Researcher: The target is the copper binding protein CusF from Alphaproteobacteria.

Target sequence: MKKILPAILLAIATAGASQPAFAHGATQPKHGGIVSMSGETLFELVNAPTGIQLFVVDDDEPVVATAMTAKLSLDAGGKTQNIMLKPAAGNRFDGPVLKLKPGAKLGVLVIDKTSQAHLGTTFIIK

Starting nanobody, numbered sequentially along the chain: EVQLVESGGGLVQPGGSLRLSCAASGRTEDINVAGWFRQAPGKGRELVASILLGAFVSYYPDSVEGRFTISRDNAKRMVYLQMNSLRAEDTAVYYCAADPNYGRRSRYYYWGQGTQVTVSS

Computed backbone of the complex, before any changes:
Amino acid sequence: MKKILPAILLAIATAGASQPAFAHGATQPKHGGIVSMSGETLFELVNAPTGIQLFVVDDDEPVVATAMTAKLSLDAGGKTQNIMLKPAAGNRFDGPVLKLKPGAKLGVLVIDKTSQAHLGTTFIIK
Amino acid sequence: EVQLVESGGGLVQPGGSLRLSCAASGRTEDINVAGWFRQAPGKGRELVASILLGAFVSYYPDSVEGRFTISRDNAKRMVYLQMNSLRAEDTAVYYCAADPNYGRRSRYYYWGQGTQVTVSS
Repeated sequence: MKKILPAILLAIATAGASQPAFAHGATQPKHGGIVSMSGETLFELVNAPTGIQLFVVDDDEPVVATAMTAKLSLDAGGKTQNIMLKPAAGNRFDGPVLKLKPGAKLGVLVIDKTSQAHLGTTFIIK
Repeated sequence: EVQLVESGGGLVQPGGSLRLSCAASGRTEDINVAGWFRQAPGKGRELVASILLGAFVSYYPDSVEGRFTISRDNAKRMVYLQMNSLRAEDTAVYYCAADPNYGRRSRYYYWGQGTQVTVSS
């Protein structure tokens, strides 16, 4: 169907002015990053000046970052770099400052330490 | 549906190497993860390798890290497990598994029949 990650606009003031909130699209970023959905798991990646931040929501519930391990894998031009993220407050995982080129593929793997559930997705950097 | 068939098992001496193959057929375009599990007599199945298809991200437990490598060949619809520096405790039936999605569980939907690996002097 449609995969609409950006582009939720608040429609303003046509005749009547009681438009409901906008069409339900794909998920919107909560932290100003890029979003990817895999199954029922939503991942948001923020390339902040202080470093990479990953936010994970599973089945509409923020995960507990300290209960999980998280890894990023970069594959640009056939070279793979693995970066372990550190759990932070809430559902955030923190990583180093990365220089991400357009077109780069960024793999995400998050594993629940107890259940061994694997949560993951691929980001393609614009 | 998806069918998985393992091959490459056998008898090998300690310190030796073996490569397992997993051939996938059917509607494989929806598969997002593949993995290898093993089950020794009297034990439960344990994950020994997994790979996020298309993201080049793999996982190994400590017991096999550095010795086992999972890989794939998209054109042949194959997933491999290269096992090096084999030990007696690696003796088990090895299963290929695949799943269309990740979730909160580490359950894979599709499973092969298994292939026996025996590491013995």

Modeller: All structures and outcomes here come from computation, not from experiment.

Researcher: How would you describe the impact of the binder mutation Gly103 to Leu, in CDR3, on binding?

Modeller: Negative, most likely. Leucine adds bulk and restricts a flexible backbone, but neither version has a reliable pose, so contacts cannot explain the result. The starting design remains the template, our best design so far.

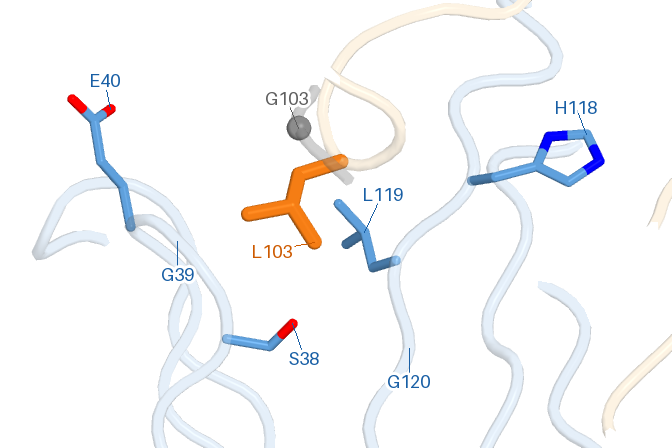
Gly103 to Leu near the target's Ser38, Glu40 and His118, with the old side chain in gray, the new in orange and target residues in blue. In every panel, a dashed line is a polar contact in that particular model; the discussion ignores those that don't recur across predictions.

Researcher: What happens to binding if we go with Ser50 to Leu and Leu52 to Phe in CDR2, plus Ser106 to Val in CDR3?

Modeller: Predicted binding gets weaker, so the template stays. Each mutation adds hydrophobic bulk, but the binder still finds no definite place on the target.

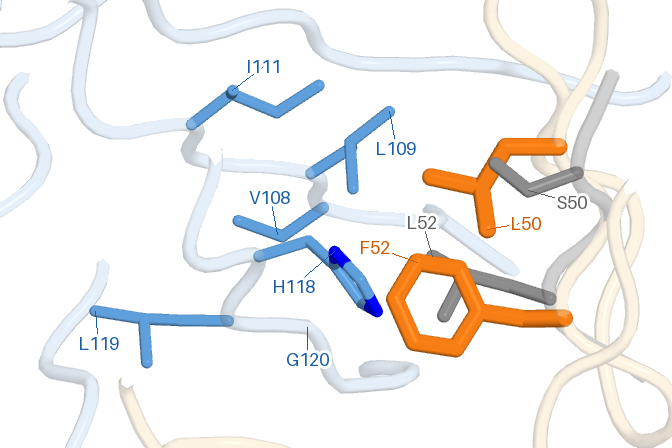
Ser50 to Leu and Leu52 to Phe, with the target's Leu109, Ile111 and His118.

Researcher: Does the Phe56 to Thr variant, in CDR2, show enhanced predicted affinity over the template?

Modeller: No, comparable. Trading an aromatic ring for a small polar side chain leaves the pose unresolved, and the template keeps Phe56.

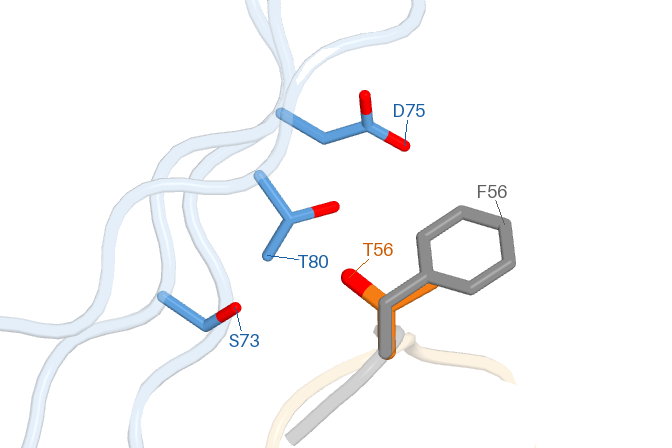
Phe56 to Thr beside the target's Ser73, Asp75 and Thr80.

Researcher: What would you expect Leu52 to Tyr in CDR2, with Arg104 to Phe in CDR3, to do to binding strength, if anything?

Modeller: Probably weaken it. The pair adds aromatic rings and removes a positive charge, with no trustworthy pose to show which matters. Neither is kept.

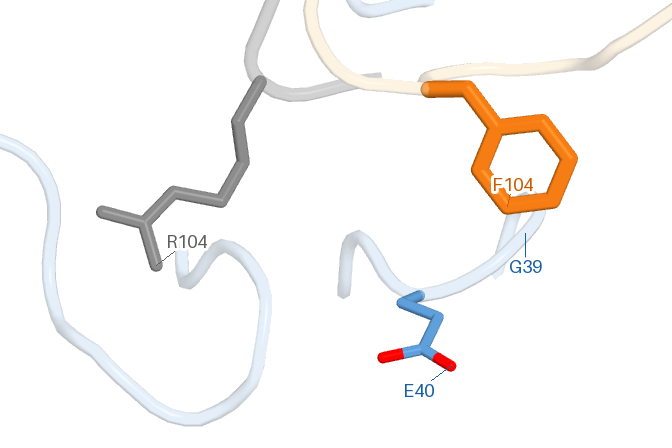
Arg104 to Phe near the target's Gly39 and Glu40, with the old binder laid onto the new pose.

Researcher: Claim: Ala55 to Leu and Tyr59 to Pro in CDR2, with Arg105 to Glu in CDR3, give a better predicted binder than the template. Agree or disagree?

Modeller: Disagree; it is predicted to bind worse and is set aside. Proline could disturb the backbone, and glutamate reverses a charge, but the docking is too uncertain to identify a cause.

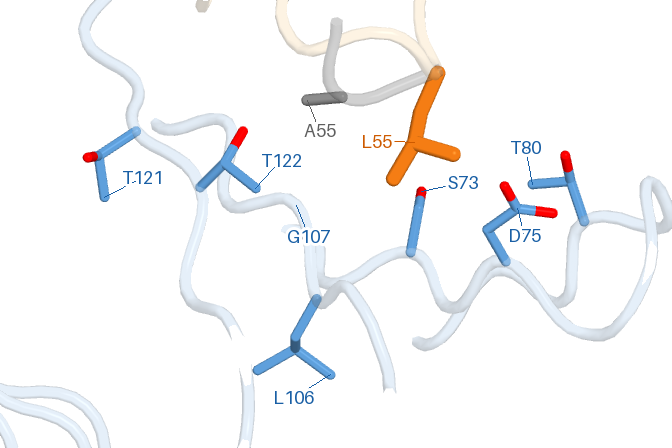
Ala55 to Leu among the target's Ser73, Asp75, Gly107 and Thr122.

Researcher: How do Tyr59 to Arg in CDR2, and Tyr102 to Arg and Ser106 to Thr in CDR3, change affinity?

Modeller: They probably lower it. Replacing aromatic rings with positive charges brings no settled pose, and the template stands.

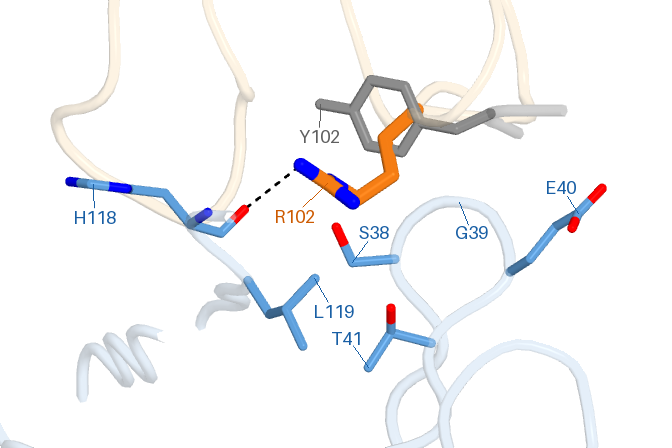
Tyr102 to Arg near the target's Ser38, Glu40 and His118, with the old binder laid onto the new pose.

Researcher: How would you describe the impact of Ser106 to Gly and Arg107 to Leu, both in CDR3?

Modeller: Positive, most likely, and this becomes the template. The binder now has a credible pose, although neither new residue touches the target consistently. The effect may be indirect, with extra flexibility or the loss of a charge letting the loop settle.

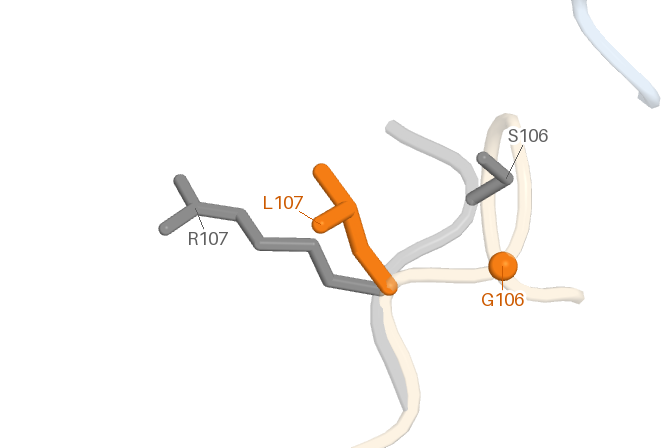
Ser106 to Gly and Arg107 to Leu, with the old binder laid onto the new pose and no target residue close enough to draw.

Researcher: What happens to binding with Gly103 to Glu and Arg104 to Thr in CDR3?

Modeller: It is expected to weaken, so both are dropped. In the template, Gly103 grazes the target's His118, and Arg104 forms a salt bridge with the target's Asp58. The variant has no dependable pose, plausibly because it removes that positive partner and adds a negative charge near an acidic patch.

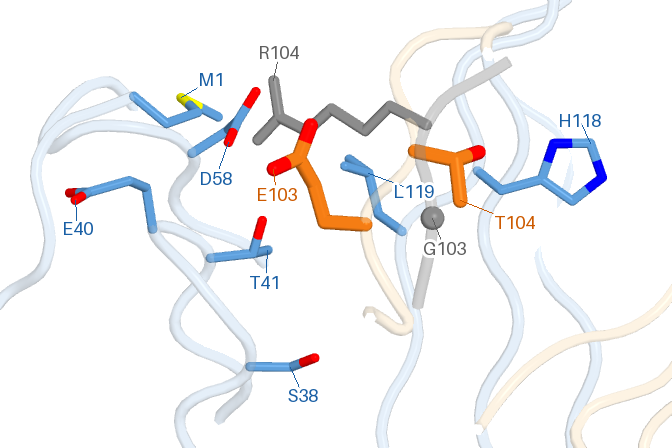
Gly103 to Glu and Arg104 to Thr, with the target's Glu40, Asp58 and His118.

Researcher: Does Phe56 to Thr, made on the current template, enhance predicted affinity?

Modeller: Yes, it does, and it is carried forward. Phe56 rests against the target's Asp75 and Thr80, whereas threonine hydrogen-bonds to Asp75 through both backbone and side chain. A hydroxyl probably suits that carboxylate better than a ring does. The binder's Val57 also gains packing on the target's Lys71 and a backbone hydrogen bond to its Ser73. This mutation looked neutral earlier, so its benefit seems to need an established pose.

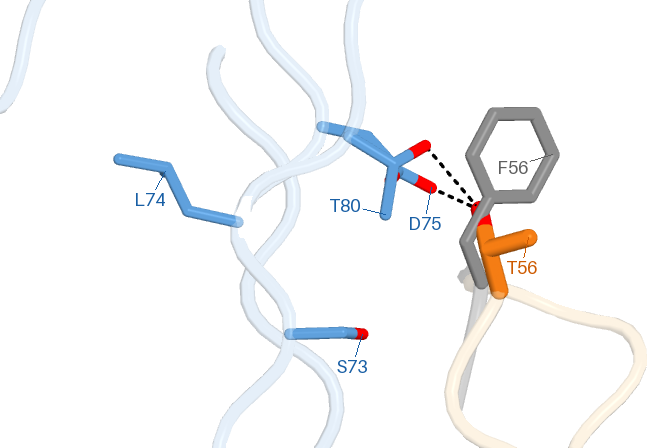
Phe56 to Thr with the target's Ser73, Leu74, Asp75 and Thr80.

Researcher: What would you expect from Asn32 to Tyr in CDR1 together with Asn101 to His in CDR3?

Modeller: Probably much weaker binding, so the template stays. Asn32 has no lasting target contact, while Asn101 hydrogen-bonds to the target's Ser38. With both replaced by rings, the pose becomes unreliable, and this step cannot separate their effects.

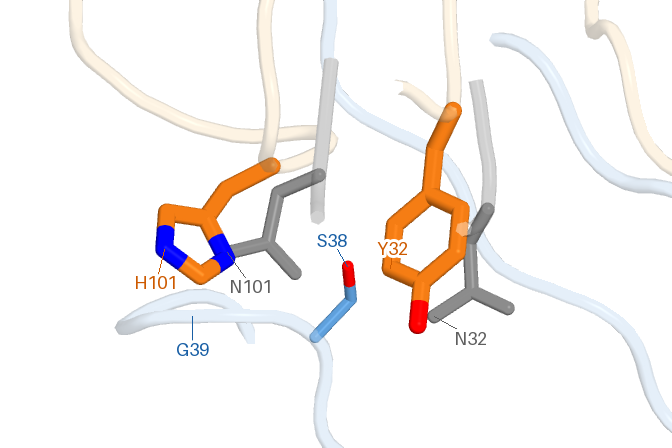
Asn32 to Tyr and Asn101 to His near the target's Ser38 and Gly39.

Researcher: Claim: Gly54 to Leu in CDR2, with Asn101 to Gly, improves predicted binding. Agree or disagree?

Modeller: Disagree; the prediction is worse, and neither is kept. Like the glycine it replaces, Leu54 only brushes the target's Lys105 and Thr122, adding a light touch on Asp75. Gly101 loses the hydrogen bond to the target's Ser38. The pose shifts: the binder's Ser50 gains a hydrogen bond to the target's His118, but its Tyr59 stops packing there, and its Leu52 and Tyr102 change partners.

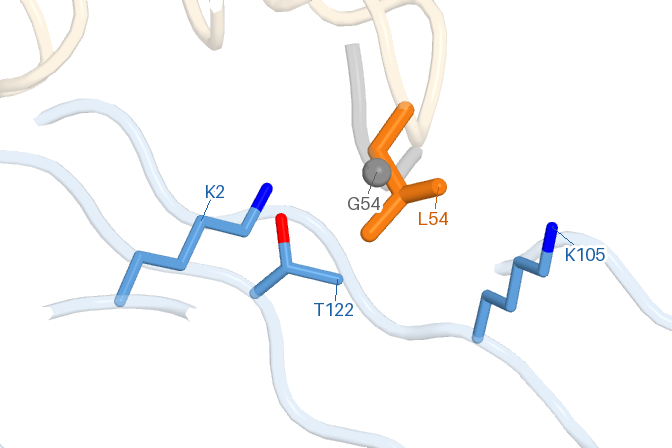
Gly54 to Leu beside the target's Lys105 and Thr122.

Researcher: How do Gly54 to Phe, Thr56 to Ala and Tyr102 to Trp change affinity?

Modeller: They probably lower it sharply, and are discarded. No convincing pose remains. Alanine lacks the hydroxyl that bonds to the target's Asp75, and tryptophan may not fit where Tyr102 lies against the target's Leu109, His118, Leu119 and Gly120. Phe54 adds bulk too, so any of them could contribute.

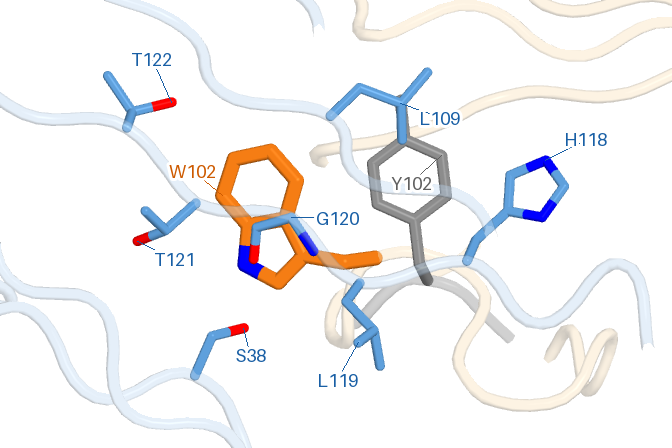
Tyr102 to Trp with the target's Leu109, His118, Leu119 and Gly120.

Researcher: How would you describe the impact of Gly54 to Ser alone?

Modeller: Negative, most likely, so the template keeps glycine. Serine only skims the target's Thr122 and no longer reaches its Lys105. The binder's Gly103 gains a backbone hydrogen bond with the target's His118. That seems not to offset the losses in CDR2: Leu52's packing on the target's Thr121, Thr56's side-chain bond to the target's Asp75, and Val57's backbone bond to the target's Ser73.

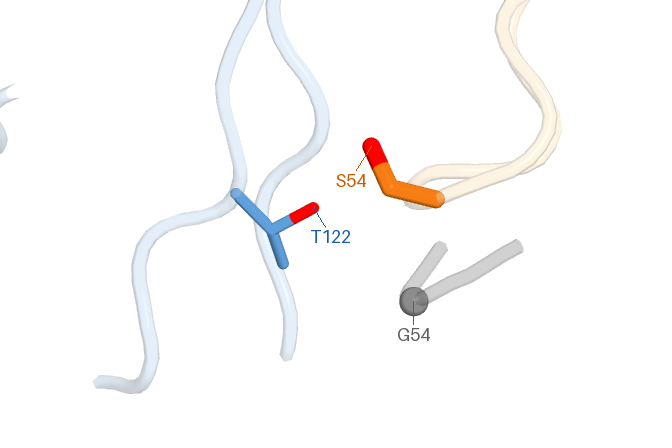
Gly54 to Ser next to the target's Thr122.

Researcher: What happens if we combine Gly54 to Ser, Ala55 to Ser and Asn101 to His?

Modeller: Predicted binding improves greatly, giving a new template. Where Gly54 and Ala55 make only glancing contacts, both serines hydrogen-bond to and pack against the target's Thr122, a natural partner for small hydroxyl side chains. His101 trades a hydrogen bond to the target's Ser38 for packing on Ser38 and Gly39. The binder's Gly103 gains a backbone bond with the target's His118, while its Val57 leaves the target's Lys71 and Ser73 for Val108. Ser54 fared worse alone, and His101 far worse alongside Tyr32, so context appears to matter and no single mutation earns the credit.

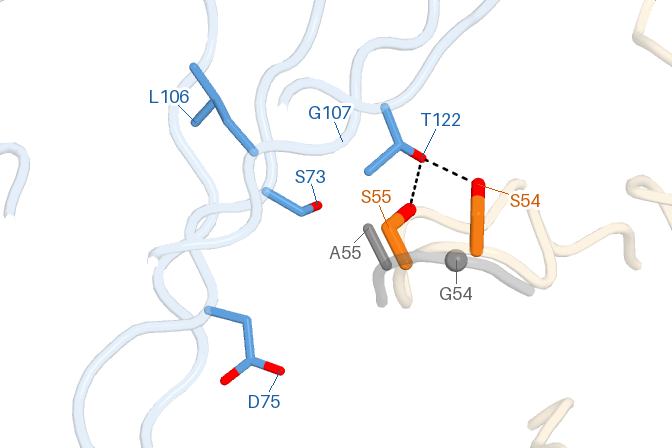
Gly54 to Ser and Ala55 to Ser with the target's Ser73, Asp75 and Thr122.

Researcher: Does Val33 to Ile in CDR1, with Asp99 to Val and Arg105 to Gly in CDR3, enhance predicted affinity?

Modeller: Yes, and all are kept. Val33 has no persistent contact, but the longer isoleucine packs against the target's Leu109, His118 and Leu119, a largely hydrophobic patch. Val99 just reaches the target's His118, which Asp99 does not, and position 105 stays in light contact. The pose shifts, so the binder's Asn32 hydrogen-bonds to the target's Ser38 and Gly120 backbone, and framework Leu47 replaces Tyr59 against the target's His118. Ser54 and Ser55 stop packing on the target's Thr122. The gain belongs to the mutations as a group.

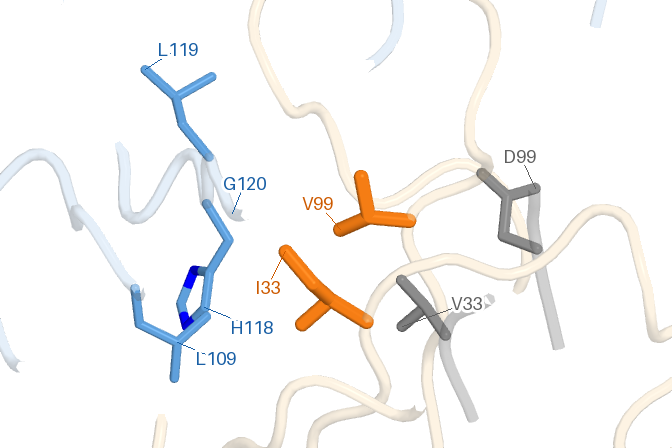
Val33 to Ile and Asp99 to Val with the target's Leu109, His118, Leu119 and Gly120.

Researcher: Which design is best overall?

Modeller: That last one, which has a confidently modelled interface and is predicted to bind far better than the start.

Its sequence: EVQLVESGGGLVQPGGSLRLSCAASGRTEDINIAGWFRQAPGKGRELVASILLSSTVSYYPDSVEGRFTISRDNAKRMVYLQMNSLRAEDTAVYYCAAVPHYGRGGLYYYWGQGTQVTVSS

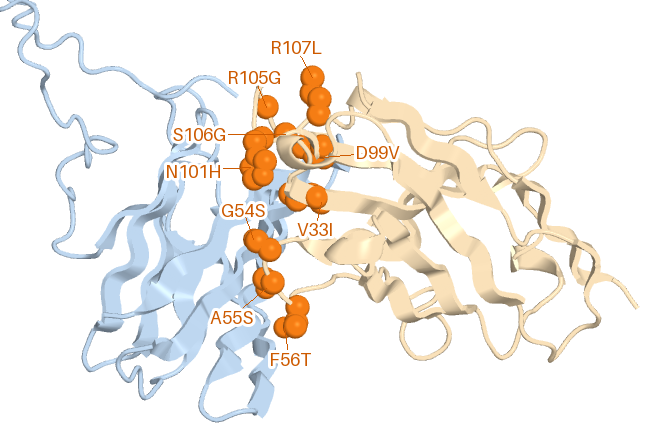
The final complex, with the target in pale blue, the binder in pale orange and side chains that differ from the start as orange spheres.

Researcher: What does this target want from a binder?

Modeller: The predictions favor hydrophobic packing on its strands, edged with hydrogen bonds. The binder's Ile33, Leu52 and Val57 cover the area around the target's Leu109, and its Tyr59 lies against the target's Thr69 and Ile111. The target's His118 is a hub, receiving packing from the binder's Ile33 and Leu47, hydrogen bonds from its Ser50 and Tyr108, and a backbone bond from its Gly106.

In CDR2, small hydroxyl side chains are favored together: Ser54, Ser55 and Thr56 bond to the target's Thr122, Ser73 and Asp75, respectively. The backbones of the binder's Val57 and Ser58 bond to the target's Ser73 and Lys71. The binder's polar Asn32 meets the target's Ser38, and its positive Arg104 now pairs with the target's Asp59.

The predictions argue against leucine at binder position 103 and Ser54 without its companion mutations. More tentatively, since these come in groups, they discourage bulk at binder positions 54 and 55, aromatic rings at 32 and 52, and replacing Tyr102 or Arg104.